# Designing a minibinder against a Methanohalophilus CBS-domain protein

A histidine stands at the end of a target helix, with nonpolar side chains beside it and a cluster of acidic residues farther back. This site belongs to a putative signal transduction protein with CBS domains from Methanohalophilus.

Target sequence: MFSEREPDKGRLSKEEVYSDLDEKCSRIFVKDIMKTRPVTIKGDDSVERVLEVFNENQFHTYPVVEKNGNFLGIIDQNIILQLLLTHRAPRLDHTHLMAVKSLSESARGIMIPHPVTIPPEMDLCEVAEIMIKHKVERFCVVDNDKLAGIICKPDVIKAIYSLRG

Starting minibinder, 86 residues: MKIKLTADEFPRKPRTFYVLKIEIQSEKDPDYKLEFFAVFRDKEKFKKAVEAAERIAKEVEGYEDTAENIIKVNSLFVDAVKKVKQ

Predicted complex (target, then binder):
Amino acid sequence: MFSEREPDKGRLSKEEVYSDLDEKCSRIFVKDIMKTRPVTIKGDDSVERVLEVFNENQFHTYPVVEKNGNFLGIIDQNIILQLLLTHRAPRLDHTHLMAVKSLSESARGIMIPHPVTIPPEMDLCEVAEIMIKHKVERFCVVDNDKLAGIICKPDVIKAIYSLRG
Amino acid sequence: MKIKLTADEFPRKPRTFYVLKIEIQSEKDPDYKLEFFAVFRDKEKFKKAVEAAERIAKEVEGYEDTAENIIKVNSLFVDAVKKVKQ
């Protein structure tokens, strides 16, 4: 029950484009496109210092590191917004965990510990597939427990777009 | 607390990779959730990590739903995965 079809008029079939992109992606690594000197917060930084870092910068997420560069965790905009609002009376339905966080004196106490990380040798399409499947917006890149950089979804999109040309 | 384990295979060229995702969510405060991903290229190590995560999830069923315990349980998963990866 086959009918004959006219030849595909495009430059490449979907299968050919997908295969070519996979090959090009495998030659580009996270370490080639990551931001290598992100603004970081030290684990012992005061909450006041953390708030200053967020006020002085435009990033959504900041890695938290030890003085030796060991990666500890992240602080994101949700944590900061909650900290800014803690001078108000706590709401009972949300406040148990947040009250514990807001009473902490340091970045280490308020951070999200052990977030998702990737090694610098991961290739471009591997990162993209994880970002798509698991809806991850950014990764901290960690090499032997040291923060090596940060990579965000826009960086991955720009890099993949460039491979098409 | 609620624990969800997701084990994914990503078949692609030149090589397949695997992801174990572990989600730990407070039932008292559902907005409080920790996520951990582990990426594997070795299928046997991936299987061992999934087995270890399943064992830990069962062992911690009785833990009280507190921030301290959620962080502690997350660390148990992290340590077990690191041990498998060596």

All structures and outcomes here come from computational predictions of the interface, not from measurements.

At the start, the binder's sheet lies against the target's Val116, Met122, Ile130, His134 and Val136, while binder arginines pair with the target's Asp123, Glu126 and Glu129. Each variant is built on the best design so far and compared with it. Replacements always refer to the binder.

## The first strand and the loops

Problem: What happens with F10H in the first strand and P14A in the following loop?

Solution: The variant ranks about the same and is set aside. His10 keeps the phenylalanine's packing on the target's Glu129 and Lys133 and adds a hydrogen bond to Glu129, while binder Arg12 loses its salt bridge there. Ala14, like the proline, only grazes the target.

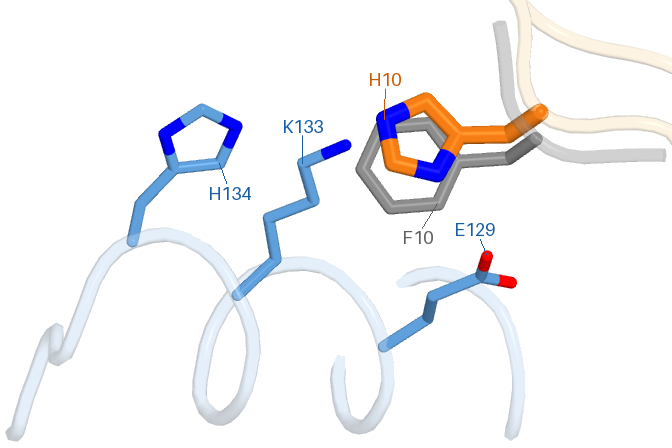
F10H near the target's Glu129, Lys133 and His134, with the old side chain gray, the new one orange and target residues blue. Dashes in these pictures mark polar contacts in a single prediction; the text follows the consensus of the predictions, so the two can differ.

Problem: How does the loop replacement P14V fare alone?

Solution: The modelled interface improves, making this the best design so far. Pro14 hardly reaches the target's Ser26, whereas Val14 packs against Ser26 and Asp22 and forms a backbone hydrogen bond to Asp22. Binder Arg15 gains salt bridges to Asp123 and Glu126, although Arg12 loses the one to Glu129. Removing proline frees a backbone NH, but alanine does that too, so valine's branched side chain probably helps seat the loop.

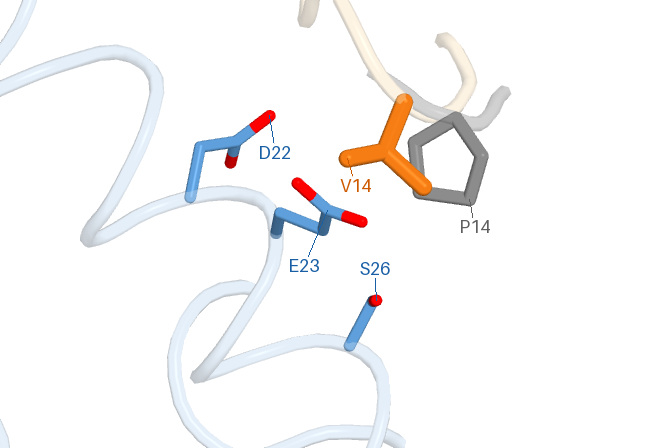
P14V beside the target's Asp22, Glu23 and Ser26.

Problem: What does R41Y do in the loop after the third strand?

Solution: Predicted affinity is essentially unchanged, and Arg41 stays. The arginine forms a salt bridge with the target's Glu126 and a hydrogen bond to the Glu121 backbone. Tyr41 instead packs on Glu126 and hydrogen-bonds to it, while binder Arg15 takes over the Glu121 contact, which may compensate.

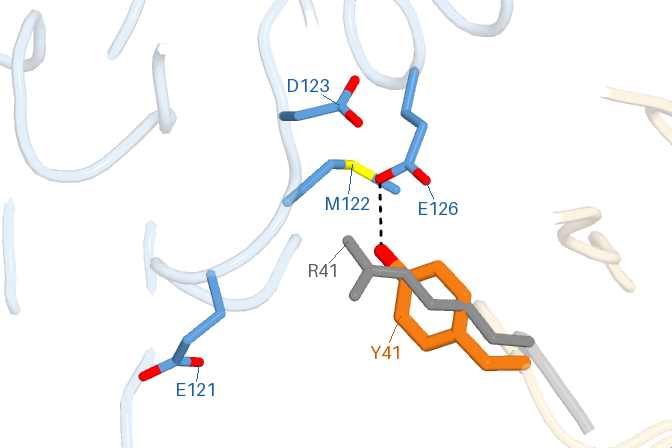
R41Y with the target's Glu121, Met122, Asp123 and Glu126.

Problem: What follows from F10Q in the first strand?

Solution: The variant ranks lower. Gln10 only brushes the target's Glu129 and Lys133, and binder Asp8 shifts from His134 to Lys133. A flat ring seems to cover the carbon stems of these charged residues better than a flexible amide does.

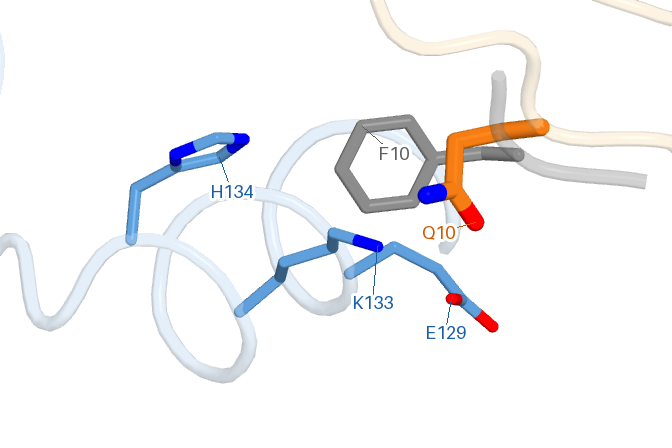
F10Q near the target's Glu129, Lys133 and His134.

## The sheet and its edges

Problem: How do K21W in the second strand and N74Q in the second helix perform together?

Solution: The ranking holds level, so neither is adopted. Lys21 packs only on the target's His134, while Trp21 also covers Val116 and Val136. Gln74 hydrogen-bonds to the backbone of the target's His114, which the asparagine scarcely touches. However, binder Phe37 loses His134 and Val136, suggesting that the large rings compete for one surface.

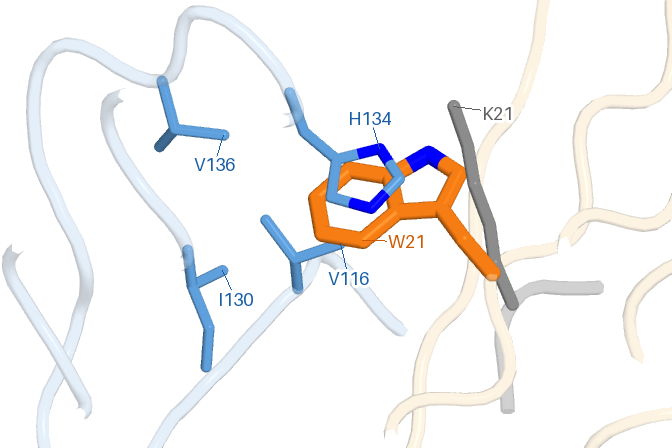
K21W with the target's Val116, Ile130, His134 and Val136.

Problem: What comes of pairing R12K in the loop with F37N in the third strand?

Solution: The variant ranks far lower and has no reliable bound arrangement. In the best design so far, Arg12 forms salt bridges with the target's Asp22, Asp123 and Glu126, and Phe37 packs on Val116, Ile130, His134 and Val136. Lysine offers fewer hydrogen-bonding directions, and asparagine is small and polar, so either could be responsible.

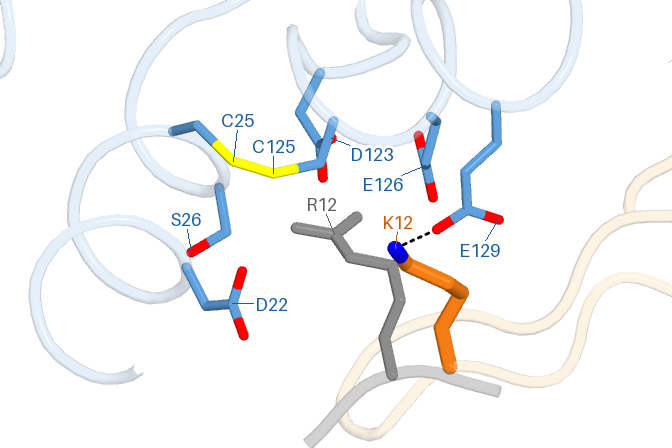
R12K among the target's Asp22, Asp123, Glu126 and Glu129.

Problem: What is the effect of K21Q in the second strand?

Solution: It is predicted to impair binding. Gln21 retains the lysine's packing on the target's His134 and even adds a hydrogen bond to it. The contacts do not explain the decline.

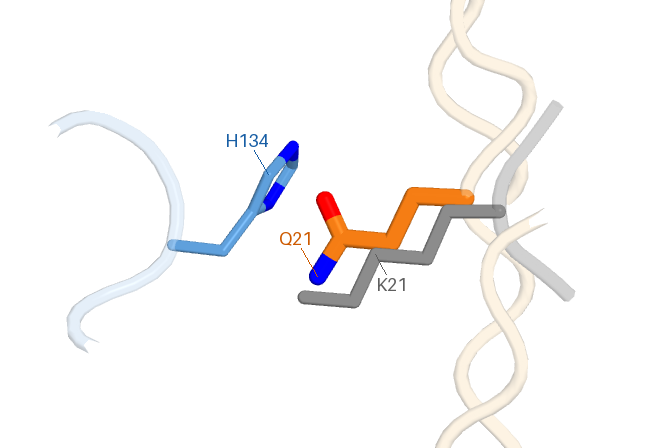
K21Q beside the target's His134.

Problem: How does the third strand respond to F37Q?

Solution: The modelled interface deteriorates sharply. Gln37 keeps the phenylalanine's contact with the target's Val116 but leaves Ile130, His134 and Val136. The likely cost is a polar amide placed against a largely nonpolar patch, with nothing else filling the ring's space.

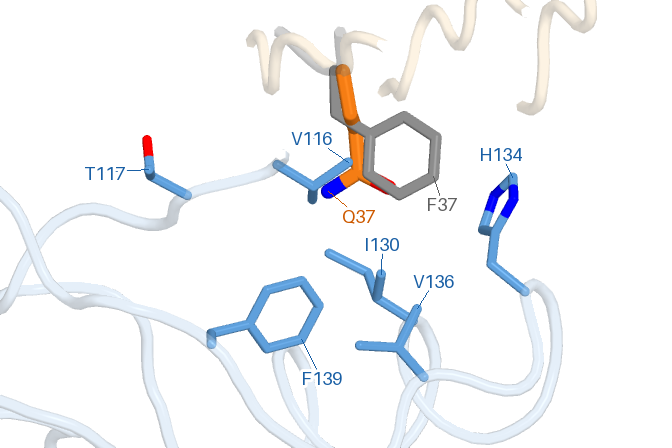
F37Q facing the target's Val116, Ile130, His134 and Val136.

Problem: What about F17N in the second strand?

Solution: Predicted affinity is much lower. Phe17 packs across the target's Glu126, Glu129 and Ile130, whereas Asn17 offers only a hydrogen bond to Glu126. Binder Val14 also lets go of Asp22, and Arg12 swaps Glu126 for Glu129. The ring appears both to cover the target helix and to help position the neighboring loop.

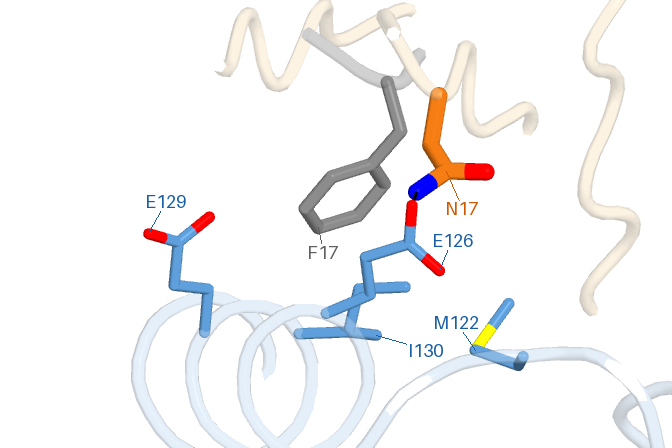
F17N with the target's Met122, Glu126, Glu129 and Ile130.

## Around the acidic patch

Problem: What does the loop replacement R15Y bring?

Solution: This variant ranks lower. Arg15's salt bridges to the target's Asp123 and Glu126 become neutral hydrogen bonds from Tyr15, which also packs on Glu126. Binder Arg12 loses its salt bridge to Glu126 as well. Removing a positive charge beside so many carboxylates plausibly outweighs the added packing.

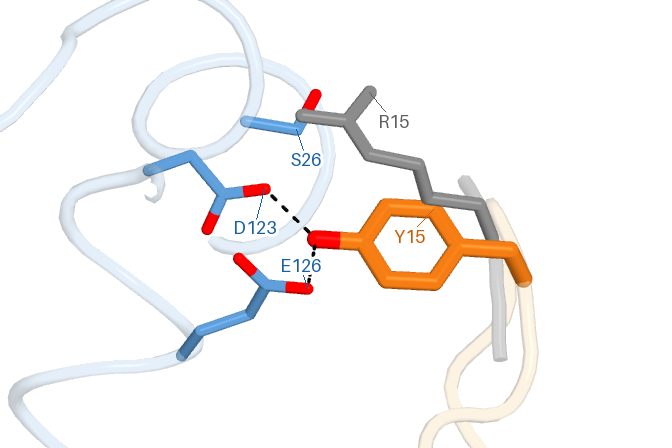
R15Y near the target's Ser26, Asp123 and Glu126.

Problem: Does V39I in the third strand make a difference?

Solution: The ranking hardly moves, and Val39 is retained. Ile39 keeps the valine's packing on the target's Met122 and Ile130 and extends to Ile118, while binder Val14 loses its backbone hydrogen bond to Asp22. Either branched hydrophobic side chain seems to fit.

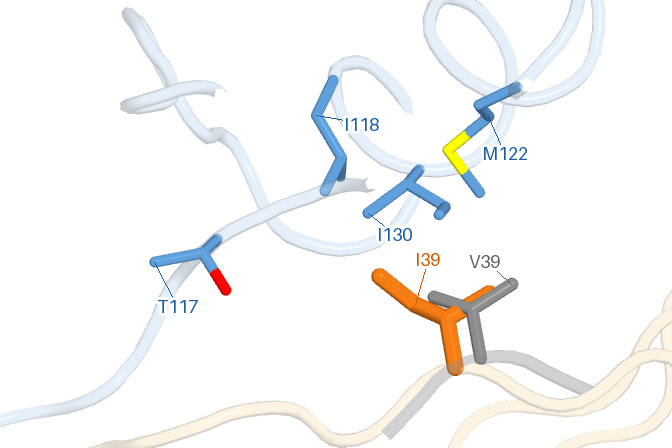
V39I with the target's Thr117, Ile118, Met122 and Ile130.

Problem: How does F10V in the first strand compare?

Solution: The modelled interface deteriorates. Val10 makes no lasting contact where the phenylalanine rests on the target's Glu129 and Lys133. Taken with the histidine and glutamine variants, this suggests that a ring's reach and flat shape matter more here than hydrophobicity alone.

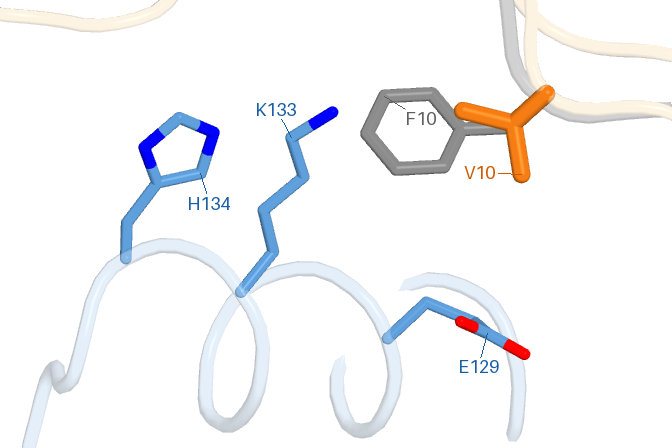
F10V near the target's Glu129, Lys133 and His134.

Problem: What results from D8G in the first strand combined with R41E in a loop?

Solution: The variant ranks far lower, with no trustworthy placement on the target. Glycine removes the side chain that hydrogen-bonds to the target's His134 and may loosen the strand. Glutamate puts a negative charge where Arg41 pairs with the target's Glu126. Repulsion is plausible, but the two effects cannot be separated.

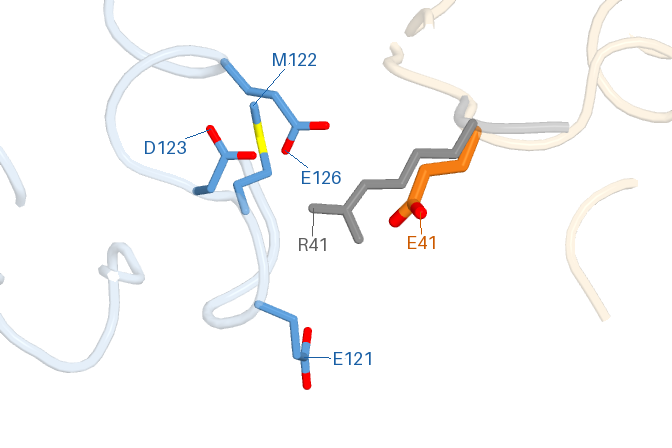
R41E near the target's Glu121, Asp123 and Glu126, with the variant laid onto the earlier design's pose.

## Across the sheet, helix and loops

Problem: What happens when K21W and F37M are combined on neighboring strands?

Solution: The pair is predicted to improve binding and becomes the best design so far. Trp21 extends the lysine's contact with the target's His134 to Val116 and Val136, while Met37 keeps only Val116 from the phenylalanine's footprint. Binder Asp8 moves from His134 to a salt bridge with Lys133, and Arg15 loses its salt bridges.

Tryptophan brings no net gain in the variant with Phe37 and Gln74, so flexible methionine may accommodate it better. Met37 touches the same target residue as Gln37 does, but is nonpolar and has the tryptophan beside it. Neither replacement is tested alone, so the credit belongs to the pair.

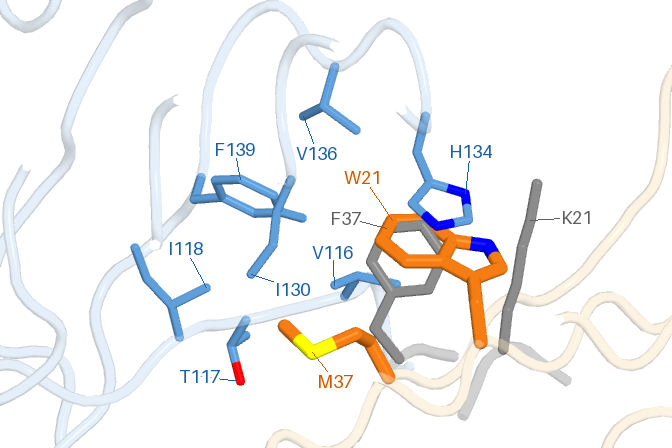
F37M and K21W with the target's Val116, Ile130, His134 and Val136.

Problem: What do S75D and F77I do in the second helix?

Solution: Predicted affinity stays about the same, and they are not carried forward. Neither position holds a contact with the target before or after. Binder Met37 gains packing on the target's Ile130, without evident benefit.

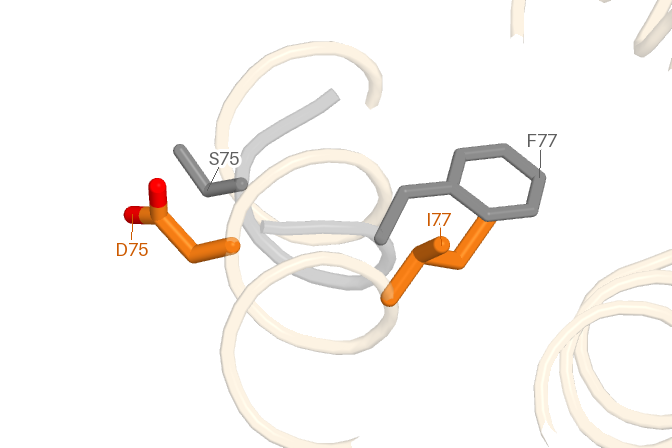
S75D and F77I, with no target residue close enough to be drawn.

Problem: How do F10P in the first strand and R41A in a loop fare together?

Solution: The variant ranks much lower, and no dependable complex is predicted. Proline removes the ring that lies on the target's Glu129 and Lys133 and may distort the strand. Alanine cannot reproduce Arg41's salt bridge to the target's Glu126. Either loss, or both, could account for the result.

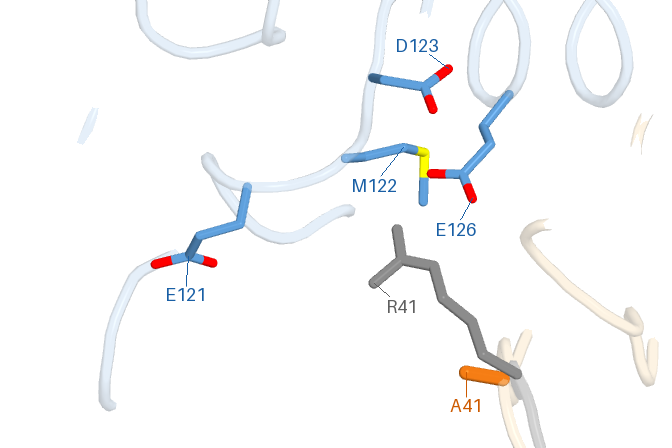
R41A near the target's Glu121, Asp123 and Glu126, with the variant laid onto the earlier design's pose.

Problem: What is the outcome of R12W in the loop with F17Y in the second strand?

Solution: Predicted affinity is far lower, and the binder adopts a different pose. Arg12's salt bridges to the target's Asp22, Asp123 and Glu126 are gone, and Trp12 instead lies against Val47, Glu48, Leu51 and His87. Tyr17 packs on Leu51, away from the helix that Phe17 covers. Losing the charged anchor may explain the move, though the added hydroxyl could contribute.

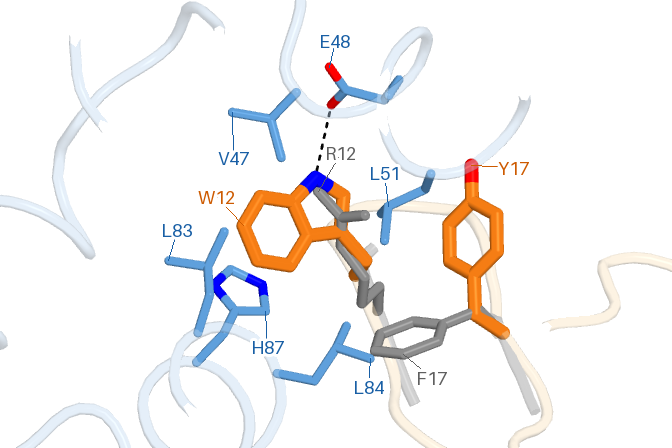
R12W and F17Y near the target's Val47, Glu48, Leu51 and His87, with the old binder laid onto the new pose.

## What the target favors

The best design overall carries P14V, K21W and F37M. It ranks far above the start, and its interface is predicted with confidence.

Final sequence: MKIKLTADEFPRKVRTFYVLWIEIQSEKDPDYKLEFMAVFRDKEKFKKAVEAAERIAKEVEGYEDTAENIIKVNSLFVDAVKKVKQ

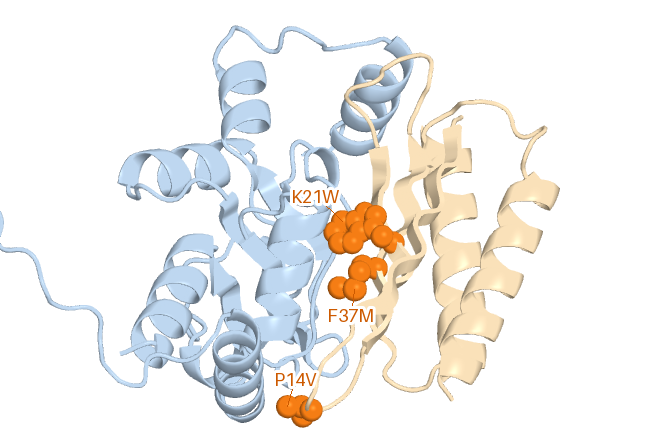
The final complex, with the target pale blue, the binder pale orange and side chains that differ from the start as orange spheres.

The predictions favor a nonpolar sheet face bordered by positive charge. On the binder's sheet, that means Phe17 over the target's Glu126, Glu129 and Ile130, a ring at position 10 against Glu129 and Lys133, and valine or isoleucine at 39 against Met122. Trp21 paired with Met37 suits the patch formed by Val116, His134 and Val136.

In the binder's loops, the predictions favor Val14 against the target's Asp22 and Ser26, and Arg12 among Asp22, Asp123 and Glu126, although Arg12 is never replaced alone. Arginine is preferred to tyrosine at 15, while either serves at 41.

The modelled results argue against amide side chains at binder positions 10, 17, 21 and 37, and against valine at 10. Acidic or very short side chains at 41 are also suspect, on the evidence of paired replacements only. A new hydrogen bond is not, by itself, enough to raise predicted affinity.